# A two-helix minibinder against a snail ficolin-like protein

A tyrosine on a helix of the target, the ficolin-1-like protein of Lymnaeoidea, lay against both helices of the starting minibinder. Around it were a small nonpolar patch and loops bearing several acidic side chains. All structures and binding effects described here were predicted, not measured.

Target: MCDAETEGGGWLVIQRRFNGELNFYRGWQDYKKGFGDYVSGEFYLGNENIHRITTNGTYEIRIDFDYNLSKYYAKYSRFYLHGENEGYKLHVSGYTGNAGNMLTYHNDMKFTTYDKDYDAHGSENCAVLYKGGWWYRGCHEVNLNGIWNSKEDGQGVIWVSITGDYDSASRTEIKIRNII

Starting binder: QSREEKKKKFKEELIQFLITMEDWQSVAEFVKKRIEKEKNPKKKKRLKKMLKGILEKMEELTEEFMEYAKENQ

Computed backbone of the complex, before any changes:
Amino acid sequence: MCDAETEGGGWLVIQRRFNGELNFYRGWQDYKKGFGDYVSGEFYLGNENIHRITTNGTYEIRIDFDYNLSKYYAKYSRFYLHGENEGYKLHVSGYTGNAGNMLTYHNDMKFTTYDKDYDAHGSENCAVLYKGGWWYRGCHEVNLNGIWNSKEDGQGVIWVSITGDYDSASRTEIKIRNII
Amino acid sequence: QSREEKKKKFKEELIQFLITMEDWQSVAEFVKKRIEKEKNPKKKKRLKKMLKGILEKMEELTEEFMEYAKENQ
């Protein structure tokens, strides 16, 4: 799935949310392989696919989301995922945007799901606590795979500098582009 | 191999280190602001632990770069 318009186009969409029909509280295998409707619905592309794509070239990542009828974005000029044997560890750097630099908090963390805990929150699994799958640390500043429309502390579709901890974005689109 | 190639690589690594530190500094400053505004004692304690982790990560990155720099410049 592509975005052909934003910043001259060429974006591959790796996550999209807009109606809450898809369950994002999923285990490791689903997040590895991907899930949802890649053609016209909500989806997550899959960490193995993202890893393979971002190892072949130099990629930037752009996150677009809506909150309170306003549009926000964050862009990182370098993005890739390590392989599964390294927990799909996140690399991002080079922030620009109007959303606030929240994804950097997650940099260098392995992916965590309810059935595979790699976070830095020693006593509890962050994915269980915040109902998603993400590169949790202790635990998150970003939770874009969280519960749709949730107002529970930390469980929503969160970019904390914009949504706070008790609200949710009303649309997300995460996308990557080869810059070489 | 060449001295010029080593200088170029070091400059590239220094620039990357500075970009990374700027990114982490912005996260630290945001969390500091959240701590100042937070009135719930339990959430404030969580935020302070978060800030401590951020600062420890920045120190770790600095130490890694300084070790690299000793060996290369």

Residue numbers up to 73 refer to the binder, and higher ones, such as that of the tyrosine, Tyr105, to the target.

## 1. Asp23→Asn + Met50→Arg

The binder's Asp23 hydrogen-bonded to the target's Asn101 and Gly94 backbone, while Met50 rested on Tyr105 and Glu141. Computed binding went down, and the starting binder remained the working design. Arg50 gained a salt bridge to Glu141 and bonds to the Gly138 and His140 backbones, but Asn23 lost the aspartate's hydrogen bonds. That loss probably outweighed the gains.

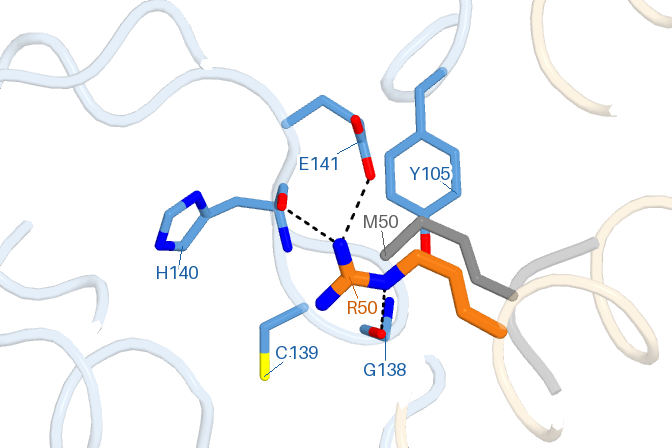
Met50→Arg beside Tyr105, Gly138, His140 and Glu141, with the old side chain gray, the new one orange and target residues blue. These views use one predicted model apiece and draw its polar contacts as dashes; only those that persist from model to model count as bonds in the text.

## 2. Ile19→Ser + Lys43→Asn + Lys57→Glu

Ile19 grazed Gly94, Lys43 paired with Asp153 and Asp165, and Lys57 paired with Asp108. The predicted loss was large, and the mutant was dropped. It could not be placed reliably on the target, but removing both lysines and setting a carboxylate near Asp108 plausibly spoiled the charge match.

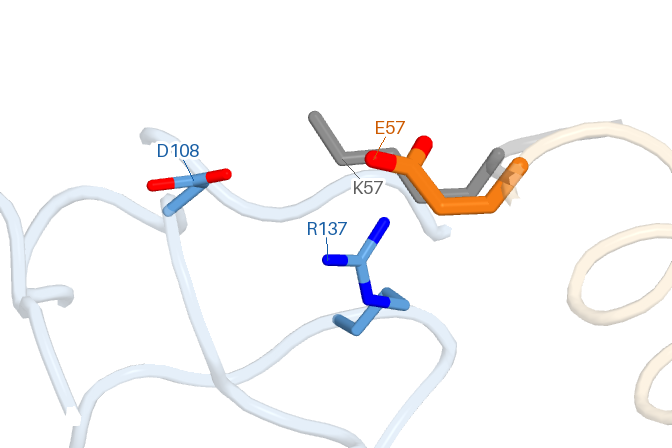
Lys57→Glu with the target's Asp108 and Arg137.

## 3. Asp23→Glu + Arg34→Tyr + Ile54→Thr

Asp23 held Gly94 and Asn101, Arg34 formed salt bridges with Glu141 and Asp165, and Ile54 leaned on Tyr105. Computed binding fell sharply, so none of the mutations was kept. No dependable bound structure emerged, perhaps because polar, charged and nonpolar contacts were disturbed together.

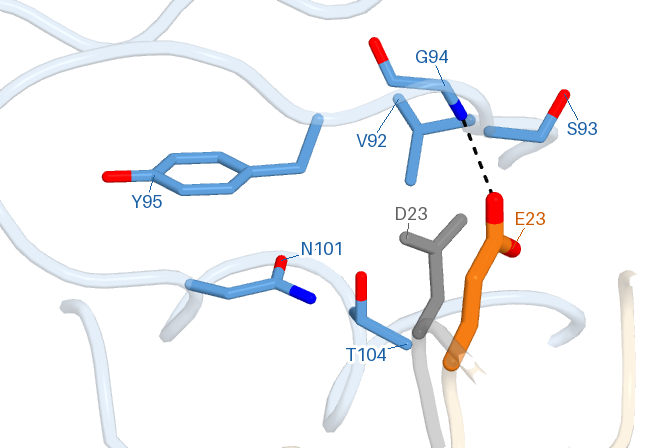
Asp23→Glu among the target's Gly94, Tyr95, Asn101 and Thr104.

## 4. Ser26→Glu + Met50→Lys

Ser26 hydrogen-bonded to Asn101, and Met50 lay on Tyr105 and Glu141. The pair was predicted to improve binding and entered the working design. Glu26 kept the bond and also nestled against Asn101. Lys50 preserved methionine's packing while adding a Glu141 salt bridge and a bond to the His140 backbone, although Lys43 lost its bridge to Asp165. Either mutation could account for the gain.

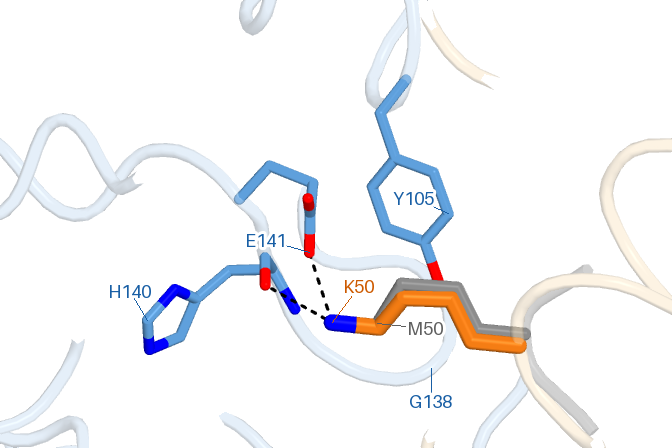
Met50→Lys with the target's Tyr105, His140 and Glu141.

## 5. Gln16→Glu + Trp24→Ser

Gln16 brushed Ser93, whereas Trp24 covered Thr104 and Tyr105. Computed binding held level, and the working design stood. Ser24 gave up the ring's packing, while Glu16 hydrogen-bonded to His91 and Ser93. These bonds and new contacts elsewhere may have offset the loss.

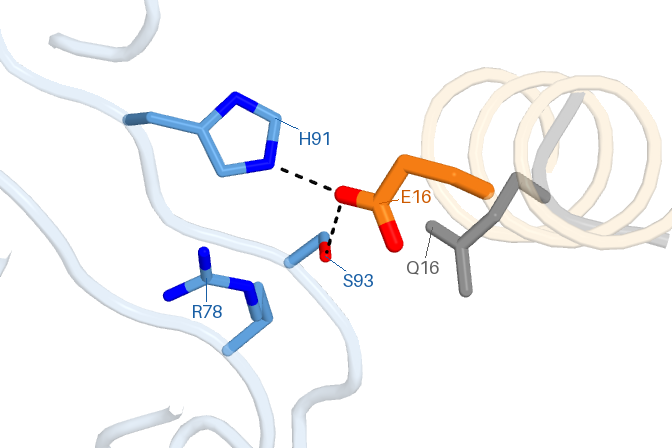
Gln16→Glu near the target's Arg78, His91 and Ser93.

## 6. Val27→Ile + Phe30→Tyr

Val27 sat on Thr104 and Tyr105, and Phe30 on Met102, Val160 and Ser161. The mutations were predicted to destabilize the complex and were discarded. Both new residues kept those partners, and Tyr30 added a bond to the Val160 backbone. However, Asp23 lost its bond to Gly94, suggesting that the extra bulk shifted the first helix.

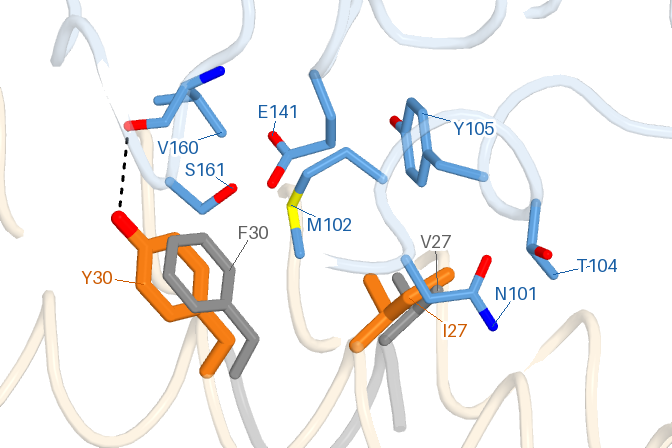
Val27→Ile + Phe30→Tyr against the target's Met102, Thr104, Tyr105, Val160 and Ser161.

## 7. Glu26→Gln + Val31→Leu

Glu26 was bonded to Asn101, and Val31 scarcely reached Glu141. A predicted gain made this mutant the working design. Gln26 and Leu31 made much the same contacts as their predecessors, and Asp23 settled against Ser93. The contacts explain little, though shedding a negative charge may have helped at this acidic site.

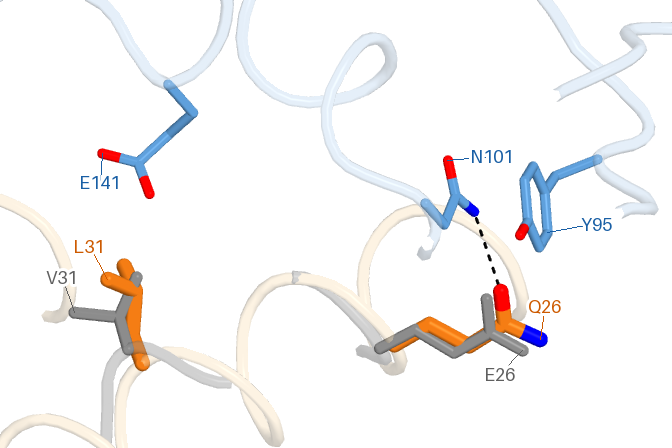
Glu26→Gln + Val31→Leu with the target's Tyr95, Asn101 and Glu141.

## 8. Phe30→Ile + Leu31→Tyr

Phe30 spanned Met102, Val160 and Ser161, while Leu31 only skimmed Glu141. This combination was predicted to impair binding and was set aside. Tyr31 hydrogen-bonded to Glu141, but Ile30 left Val160 and Ser161 for Gly100 and Asn101, and Val27 parted from Tyr105. A branched aliphatic chain probably covered the patch less well than a ring.

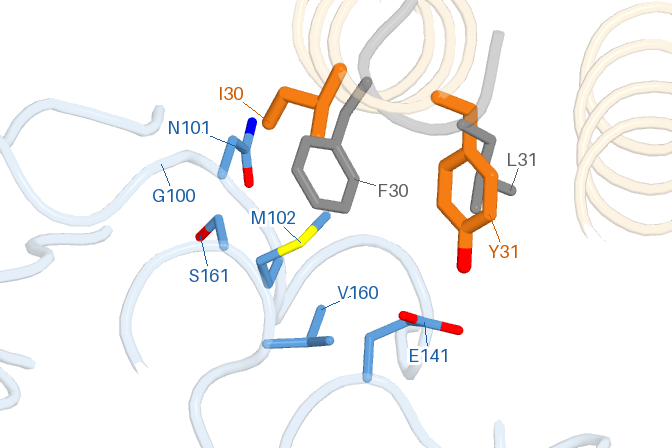
Phe30→Ile + Leu31→Tyr beside the target's Met102, Glu141, Val160 and Ser161.

## 9. Phe30→Tyr + Gly53→Asp + Lys57→Tyr

Phe30 occupied the Met102 patch, Gly53 had no lasting partner, and Lys57 formed a salt bridge with Asp108. Computed binding went up, and all three mutations joined the working design. Tyr57 both hydrogen-bonded to Asp108 and lay against it, Tyr30 kept the patch, and Asp53 found no regular partner. Since Tyr30 had also appeared in a predicted loss, the gain may owe more to Tyr57's fit or to replacing a flexible helical glycine, but neither was isolated.

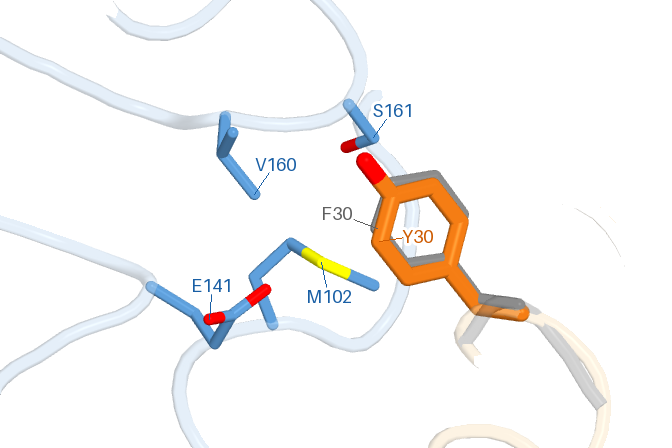
Phe30→Tyr with the target's Met102, Val160 and Ser161.

## 10. Gln16→Glu + Lys42→Ala + Thr62→Val

Gln16 now hydrogen-bonded to Ser93, while Lys42 and Thr62 made no persistent target contact. Predicted binding scarcely moved, leaving the working design in place. Glu16 kept the bond and the other positions stayed unengaged, consistent with an unaltered interface.

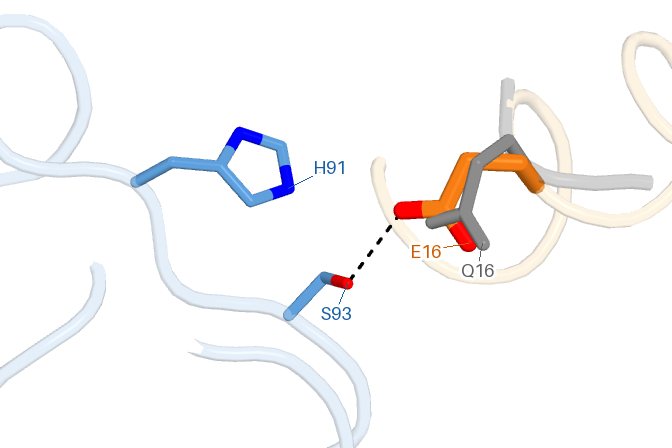
Gln16→Glu beside the target's His91 and Ser93.

## 11. Gln16→Glu + Glu29→Asp

Of these residues, only Gln16 engaged the target, through Ser93. Neither gain nor loss was predicted, and the mutant was not adopted. Glu16 bonded to His91 as well as Ser93, but an extra bond at the rim apparently mattered little.

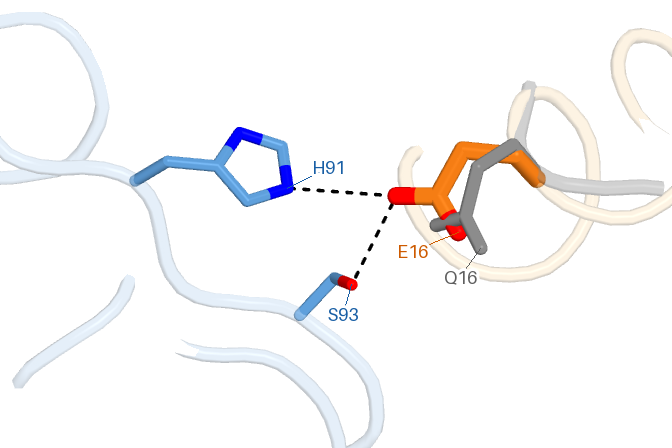
Gln16→Glu with the target's His91 and Ser93.

## 12. Ile19→Thr + Asn40→Ser

Ile19 lightly touched Ser93 and Gly94, and Asn40, in the binder's loop, had no stable partner. Computed binding was about the same, so the working design stayed. Thr19 merely grazed Gly94, suggesting that little had been at stake.

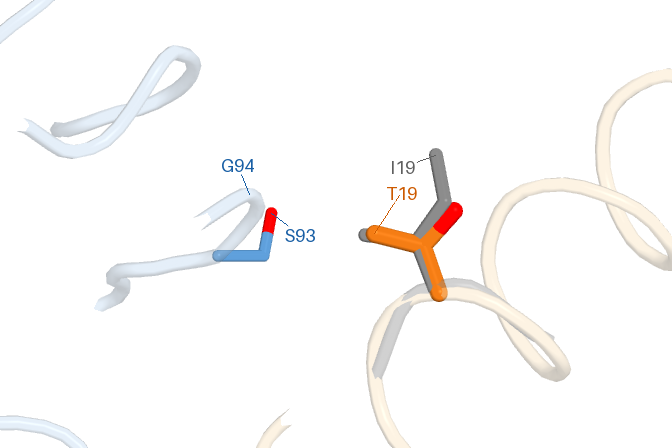
Ile19→Thr near the target's Ser93 and Gly94.

## 13. Arg3→Leu + Gln16→Glu

Arg3 lay outside the interface, and Gln16 was bonded to Ser93. The predicted stability of the complex was essentially unchanged, and neither mutation was retained. Leu3 stayed unengaged and Glu16 kept the bond, presumably because amide and carboxylate can both accept it.

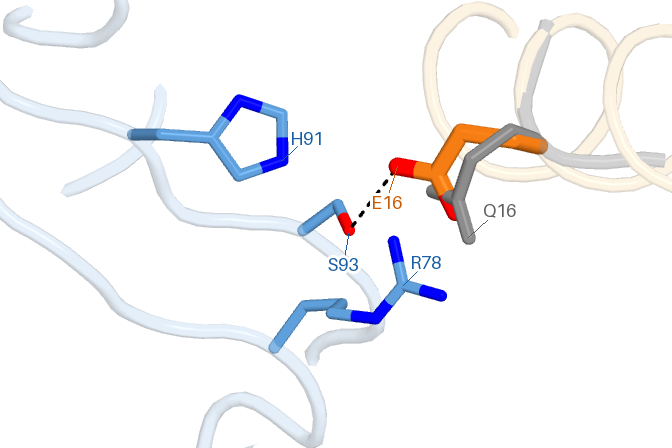
Gln16→Glu among the target's Arg78, His91 and Ser93.

## 14. Asp23→Pro + Tyr30→Leu + Ile54→Ala

Asp23 bonded to Asn101 and the Gly94 and Tyr95 backbones, Tyr30 covered the Met102 patch, and Ile54 met Tyr105. A large predicted loss ruled this mutant out. Pro23, lacking both a carboxylate and a backbone NH, made none of those bonds. Leu30 hardly reached Met102, and Ala54 lost Tyr105. Each probably contributed, in unknown proportions.

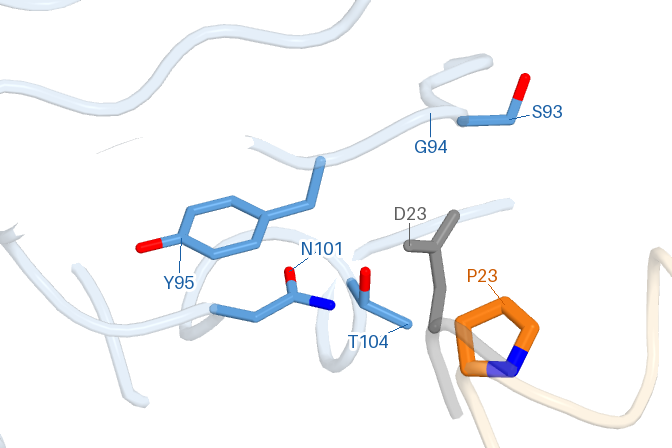
Asp23→Pro with the target's Gly94, Tyr95, Asn101 and Thr104.

## 15. Thr20→Ile + Lys42→Ala

Thr20 just reached Ser93, and Lys42 had no regular partner. Computed binding remained level, and the working design was kept. Ile20 only skirted His91 and Ser93, probably too lightly to matter, and Trp24 picked up a contact with Arg137.

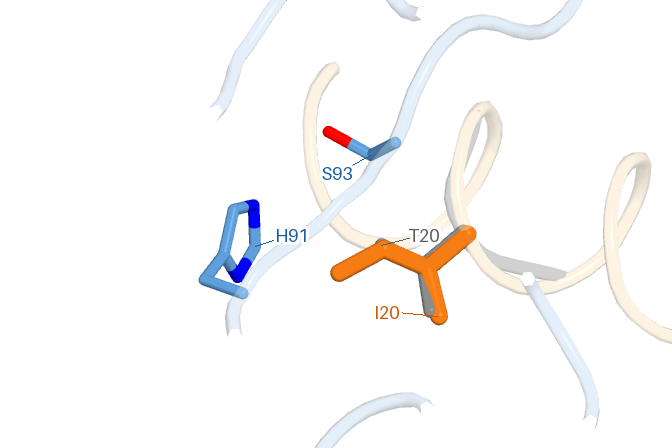
Thr20→Ile beside the target's His91 and Ser93.

## What the target wants

The best design was mutant 9, with computed binding far above that of the start. It carried Ser26→Gln + Phe30→Tyr + Val31→Leu + Met50→Lys + Gly53→Asp + Lys57→Tyr.

Final binder: QSREEKKKKFKEELIQFLITMEDWQQVAEYLKKRIEKEKNPKKKKRLKKKLKDILEYMEELTEEFMEYAKENQ

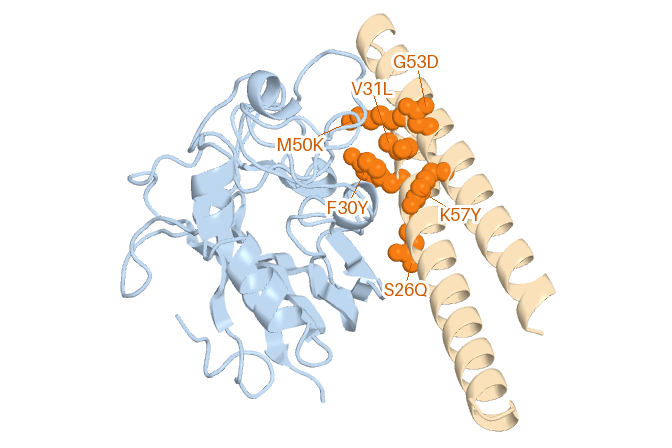
The final complex, with the target pale blue, the binder pale orange and side chains that differ from the start as orange spheres.

On the binder's first helix, the predictions favored Asp23 bonded to Asn101 and the target backbone, Gln26 beside Asn101, and an aromatic ring at position 30 over Met102 and Val160. They favored nonpolar Val27 and Ile54 against Tyr105, and basic Arg34, Arg46 and Lys50 facing the acidic cluster of Glu141, Asp153 and Asp165. Tyrosine at position 57 suited Asp108, and rim positions 16, 19 and 20 tolerated the changes tried.

Although mutations were always tested in combination, the predictions argued against replacing Asp23, removing the ring at position 30, shrinking Ile54, or trading the interface lysines for small polar or acidic residues.